The target was the DinI-like protein in retron Ec67 from Escherichia coli.

Target sequence: MRIEIMIDKEQKISQSTLDALESELYRNLRPLYPKTVIRIRKGSSNGVELTGLQLDEERKQVMKIMQKVWEDDSWLH

Starting nanobody, numbered sequentially: EVQLVESGGGLVQPGRSLTLSCAASGFSVLFTKMGWYRQAPGKQRELVAAIYKRKLEYADSVKGRFTISRDNAKNSIYLQMNSLRPEDTALYYCAAYSDPDSDIPDYWGQGTQVTVSS

The predicted pose of the binder on its target:
Amino acid sequence: MRIEIMIDKEQKISQSTLDALESELYRNLRPLYPKTVIRIRKGSSNGVELTGLQLDEERKQVMKIMQKVWEDDSWLH
Amino acid sequence: EVQLVESGGGLVQPGRSLTLSCAASGFSVLFTKMGWYRQAPGKQRELVAAIYKRKLEYADSVKGRFTISRDNAKNSIYLQMNSLRPEDTALYYCAAYSDPDSDIPDYWGQGTQVTVSS
Repeated sequence: MRIEIMIDKEQKISQSTLDALESELYRNLRPLYPKTVIRIRKGSSNGVELTGLQLDEERKQVMKIMQKVWEDDSWLH
Repeated sequence: EVQLVESGGGLVQPGRSLTLSCAASGFSVLFTKMGWYRQAPGKQRELVAAIYKRKLEYADSVKGRFTISRDNAKNSIYLQMNSLRPEDTALYYCAAYSDPDSDIPDYWGQGTQVTVSS
């Protein structure tokens, strides 16, 4: 599974925060999807693309995990 | 291209409930501050509710009655409106912010009409 994330530059999120987000996503996804590769970039809009998943249920599960990680500020330390 | 499409408006009696939906395309709602605004005839557009991560904002006039929510799998946000009053009658807009620290949305939908009347 590959996850491509673009974060709008206007959000003004620091690189250290994005690195922590990446690490937390790996921690939560690799137990279920061991070959997960994540790329986070700054750009002109907010976006996410999932590739390498065949089933809609897998896509829904991954989106749910990403939502929990993004919304839970505990990893920002 | 960014698009926001509201639905779910209608005519309802006072005290009833209504759920508004906003489908987004061209960007991910997951990472984006989103909001609901409303505009009654002859009044300025006002914030109703906003959501960013787990942070929720509500206008004082709707606190305890309205709930904003997000469904990232459908790339959509919702407004659950309970205990509706005639003063809630307005055109309701979905909005998106490029800068979550800004009070001014960058993108707007076309609006959906909510009318609360006997």

None of these binders was made or assayed, so every structure and binding effect described here is a prediction.

## Variant 1: positions 27 and 99

The first variant combined p.Phe27Thr in the binder's CDR1 with p.Asp99Asn in CDR3. Phe27 had only grazed target Asn46, while Asp99 lay against target Glu10 and formed a salt bridge with target Lys12. The result was a better predicted binder, and both changes were carried forward. The new residues barely reached those partners, although binder Phe31 gained contact with target Val48. Removing a negative charge beside target Glu10 may have outweighed the lost salt bridge.

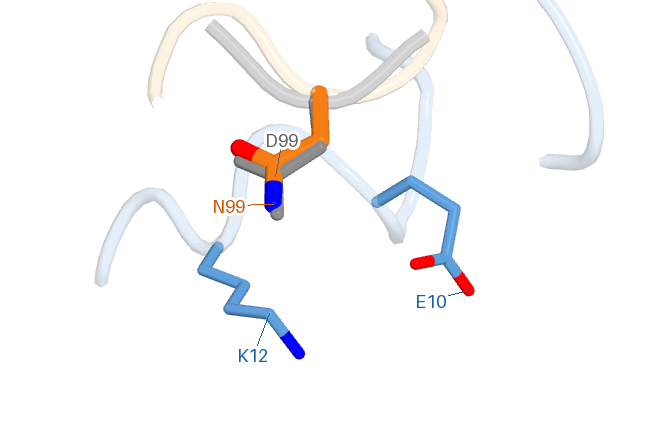
The p.Asp99Asn change, old side chain gray and new orange, beside target Glu10 and Lys12 in blue. Each close-up shows one of several predicted models, with close polar atoms joined by dashes; the text follows the consensus of the predictions, so the two can differ.

## Variant 2: positions 52 and 98

Next came p.Tyr52His and p.Ser98His. Tyr52, in CDR2, had hydrogen-bonded to target Gln11 and rested on target Trp70; Ser98, in CDR3, touched target Glu10. Predicted binding was about the same, and neither change was kept. His52 scarcely touched its partners, whereas His98 added a hydrogen bond to target Asp8, so a loss and a gain may have cancelled.

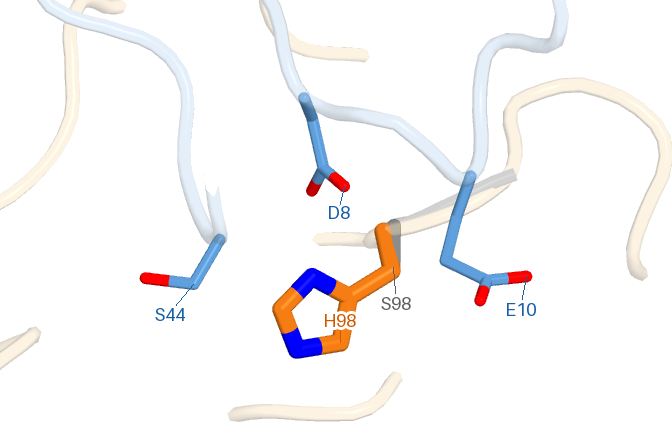
The p.Ser98His change with target Asp8, Glu10 and Ser44.

## Variant 3: positions 31 and 53

Both p.Phe31Tyr and p.Lys53Leu replaced residues touching target Trp70; Phe31, in CDR1, also nestled among target Ile5, Ile7, Asn46 and Val48. This was a far poorer predicted binder and was discarded. The complex could not be modelled reliably, leaving no contacts to explain why.

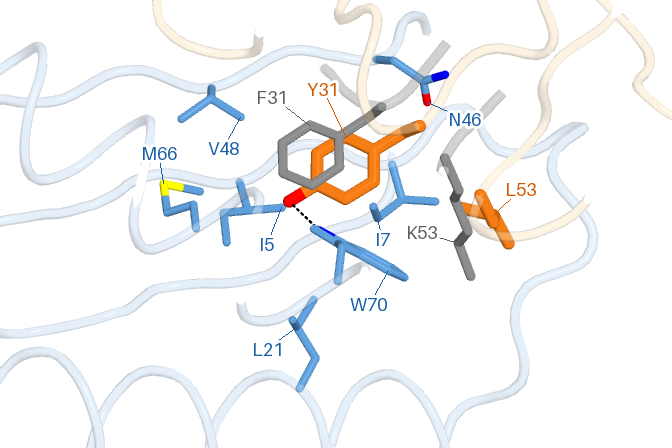
The p.Phe31Tyr and p.Lys53Leu changes with target residues including Ile5, Ile7 and Trp70.

## Variant 4: positions 27 and 28

Here p.Thr27Phe accompanied p.Ser28Phe. Thr27 had brushed target Asn46, while Ser28 shared a backbone hydrogen bond with that residue and touched target Gly47. The pair was expected to hurt greatly and was dropped. Phe27 remained peripheral; Phe28 kept the bond and additionally reached target Val48 and Met63. Despite the extra contacts, a rigid ring may have fitted poorly beside the paired backbones.

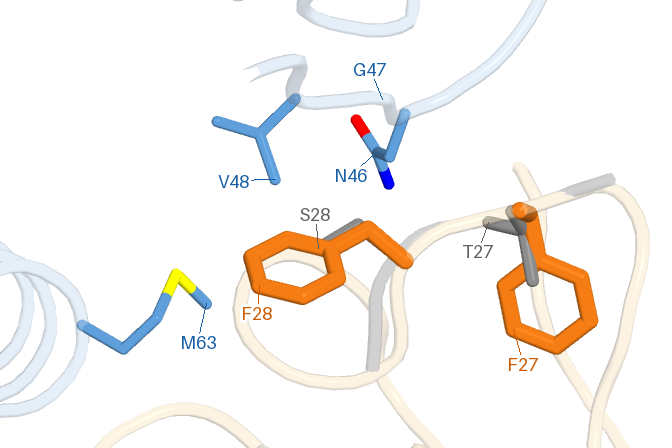
The p.Ser28Phe and p.Thr27Phe changes with target Asn46, Gly47, Val48 and Met63.

## Variant 5: positions 27 and 31

This variant joined p.Thr27Ser, on the fringe near target Asn46, with p.Phe31Tyr, in the largely hydrophobic patch around target Ile5 and Ile7. Predicted binding roughly matched the best design so far, which stayed in place. Both residues preserved their predecessors' contacts. The patch apparently tolerated an added hydroxyl, so Tyr31 alone was unlikely to explain variant 3.

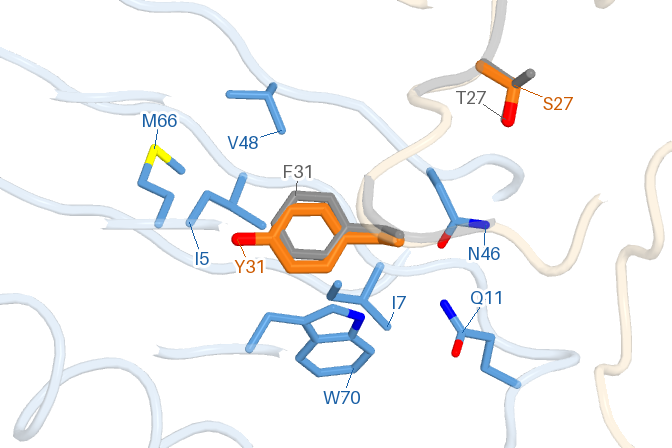
The p.Phe31Tyr and p.Thr27Ser changes with target residues including Ile5, Ile7 and Asn46.

## Variant 6: positions 32 and 52

The changes p.Thr32Gln and p.Tyr52Ser altered two hydrogen-bonding residues: Thr32 had engaged target Asn46, and Tyr52 target Gln11, besides touching target Trp70. A far poorer predicted binder resulted and was set aside. No dependable binding arrangement emerged; lengthening one side chain while shortening the other may have disrupted both bonds.

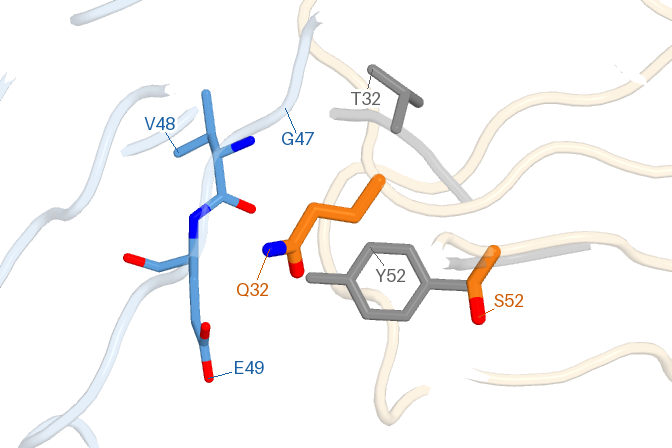
The p.Thr32Gln and p.Tyr52Ser changes, with the old binder overlaid on the new pose, near target Gly47, Val48 and Glu49.

## Variant 7: position 27

On its own, p.Thr27Phe restored the starting residue where threonine had grazed target Asn46. It was expected neither to help nor to hurt, and Thr27 stayed. Phe27 made the same marginal contact. This indifference pointed to Asn99 as the likely source of the gain in variant 1, and Phe28 as the liability in variant 4.

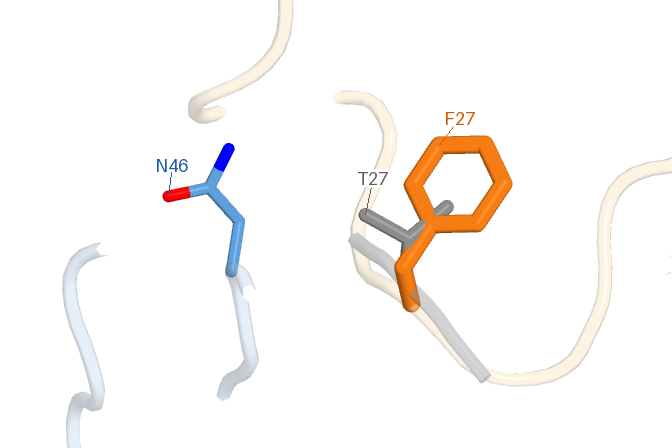
The p.Thr27Phe change beside target Asn46.

## Variant 8: positions 31 and 52

This time p.Phe31Tyr, in the hydrophobic patch, came with p.Tyr52Ile, which replaced the ring contacting target Gln11 and Trp70. The combination was expected to hurt and was not retained. Tyr31 held its contacts, but Ile52 made no lasting ones. Since Tyr31 had been tolerated in variant 5, losing Tyr52 was the likelier cause.

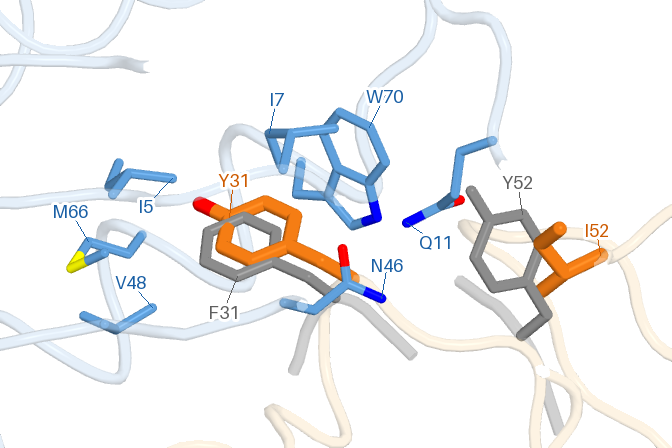
The p.Phe31Tyr and p.Tyr52Ile changes with target residues including Ile7, Gln11 and Trp70.

## Variant 9: positions 27 and 54

Alongside p.Thr27Tyr, near target Asn46, p.Arg54Asp reversed the charge of a CDR2 residue that had touched target Glu71 and hydrogen-bonded to its backbone. The variant was a poorer predicted binder and went no further. Tyr27 gained contacts, including a hydrogen bond to target Asp8, but Asp54 lost arginine's bond. Repulsion between Asp54 and target Glu71 plausibly dominated.

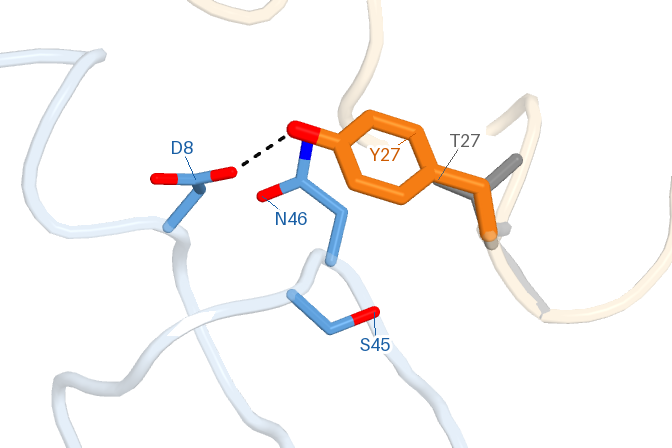
The p.Thr27Tyr change with target Asp8, Ser45 and Asn46.

## Variant 10: positions 53 and 98

The pair p.Lys53Ile and p.Ser98His replaced residues lying against target Trp70 and Glu10, respectively. Predicted binding hardly moved, and neither was adopted. Both contacts persisted, suggesting that isoleucine could substitute for lysine's hydrocarbon stem. A lost charge at position 53 therefore seemed insufficient to explain variant 3.

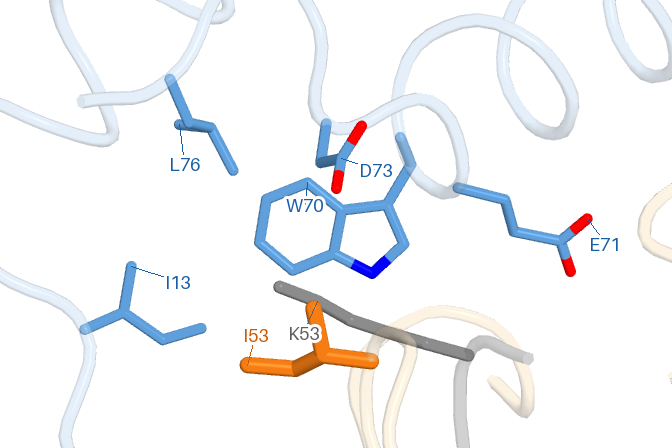
The p.Lys53Ile change with target residues including Trp70, Glu71 and Asp73.

## Variant 11: position 30

The single change p.Leu30Ala shortened a CDR1 side chain seated against target Met66, Gln67 and Trp70. It was expected to hurt severely, so Leu30 remained. The binder could no longer be placed with confidence, suggesting that leucine provided a hydrophobic anchor on this target helix.

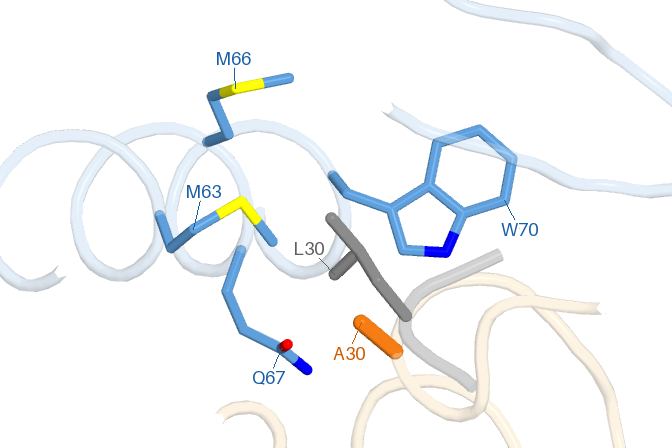
The p.Leu30Ala change with target Met63, Met66, Gln67 and Trp70.

## Variant 12: positions 31 and 98

Here p.Phe31Leu removed the ring from the hydrophobic patch, while p.Ser98Tyr enlarged a residue touching target Glu10. Together they gave a far poorer predicted binder, which was discarded. Leu31 lost target Ile5 and Ile7, while Tyr98 added target Asp8. An underfilled patch was the likelier explanation, although neither change was tried alone.

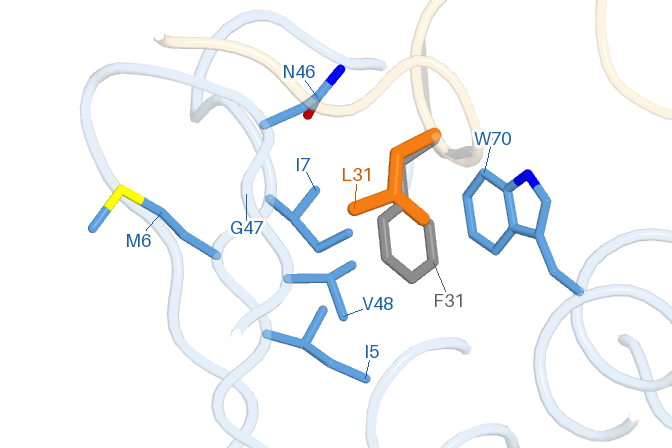
The p.Phe31Leu change with target residues including Ile5, Ile7, Val48 and Trp70.

## Variant 13: position 54

With p.Arg54Asn, a neutral amide replaced the arginine contacting target Glu71. Predicted binding was essentially unchanged, and the best design so far stood. Asn54 preserved both the packing and the hydrogen bond to the target backbone, suggesting that a positive charge was dispensable here.

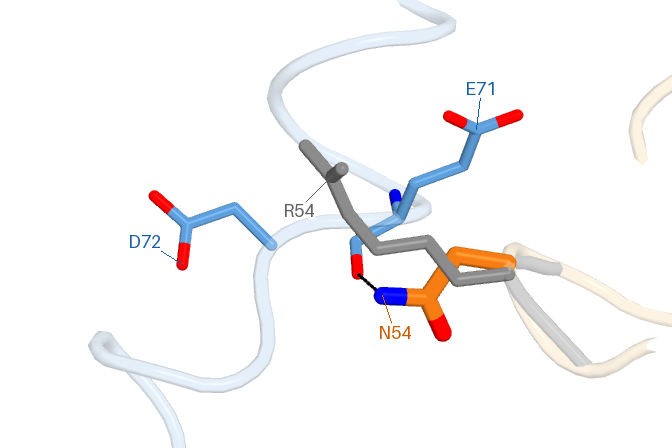
The p.Arg54Asn change with target Glu71 and Asp72.

## Variant 14: positions 28 and 54

This variant paired p.Ser28Gln with p.Arg54Lys. Ser28 had contacted target Asn46 and Gly47, and Arg54 target Glu71. The changes were expected to help, and both entered the best design so far. Gln28 kept the backbone bond and reached target Val48; Lys54 stayed against target Glu71 without the hydrogen bond. Flexible glutamine may have added packing where phenylalanine fitted poorly, but the two contributions were not separated.

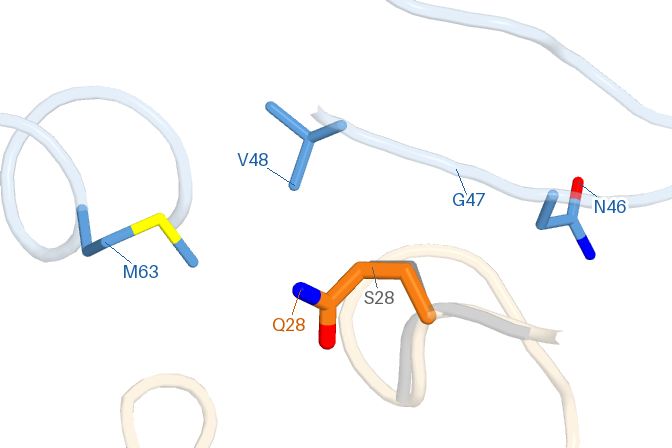
The p.Ser28Gln change with target Asn46, Gly47, Val48 and Met63.

## Variant 15: position 98

The change p.Ser98Lys introduced a long, positive side chain where serine had touched target Glu10. It produced a better predicted binder and was carried forward. Lys98 retained that contact, formed a salt bridge with target Asp8 and hydrogen-bonded to the backbone of target Ser44. Its reach and charge probably suited this acidic patch better than the mostly neutral rings of histidine and tyrosine.

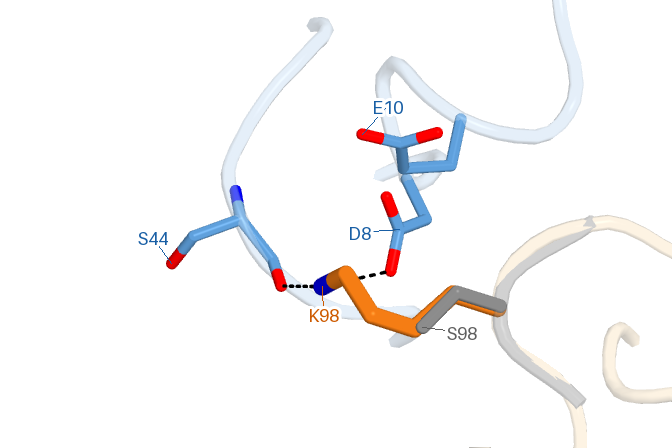
The p.Ser98Lys change with target Asp8, Glu10 and Ser44.

## Variant 16: positions 54 and 100

The changes p.Lys54Tyr and p.Pro100Ser replaced residues resting on target Glu71 and Gln11, respectively. The variant was a far poorer predicted binder, and neither change survived. Tyr54 shifted to hydrogen-bond with target Asp73, Ser100 barely reached target Gln11, and binder Tyr52 lost its bond to that glutamine. Removing proline may have loosened CDR3, though either change could have been responsible.

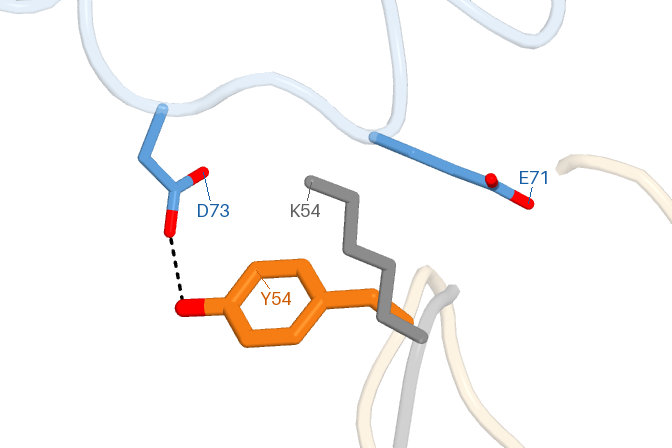
The p.Lys54Tyr change with target Glu71 and Asp73.

## The resulting design and what the predictions favored

Variant 15 was the best overall and a far better predicted binder than the start, with a confidently modelled interface. It carried p.Phe27Thr, p.Ser28Gln, p.Arg54Lys, p.Ser98Lys and p.Asp99Asn.

Final sequence: EVQLVESGGGLVQPGRSLTLSCAASGTQVLFTKMGWYRQAPGKQRELVAAIYKKKLEYADSVKGRFTISRDNAKNSIYLQMNSLRPEDTALYYCAAYKNPDSDIPDYWGQGTQVTVSS

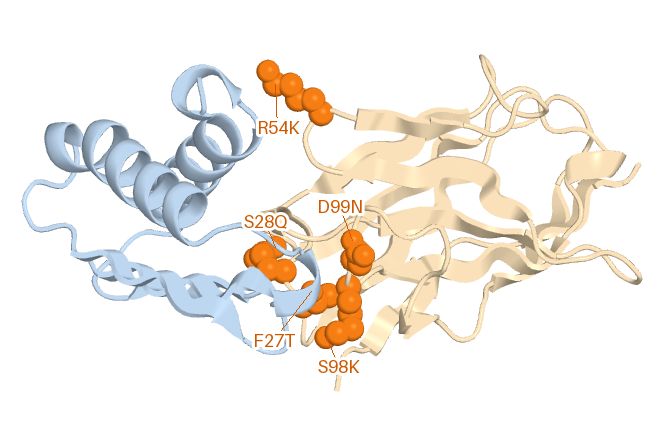
The final complex, target pale blue and binder pale orange, with side chains that differ from the start as orange spheres.

The predictions favored a hydrophobic center in CDR1: Leu30 against the target helix bearing Trp70, and an aromatic ring at position 31 reaching target Ile5 and Ile7. Around it, they favored keeping the hydrogen bonds from Thr32 to target Asn46 and from Tyr52 to target Gln11, and probably Pro100. Position 28 accommodated a flexible glutamine, while position 27 was permissive.

Near the target's acidic residues, the predictions favored lysine at 98, neutral asparagine at 99 and lysine at 54, where arginine and asparagine were also tolerated. Position 53 accepted lysine or isoleucine. The clearest thing to avoid was trimming Leu30 to alanine. Paired changes also argued against a bulky ring at 28, leucine at 31, isoleucine or serine at 52, and negative charge at 54 or 99.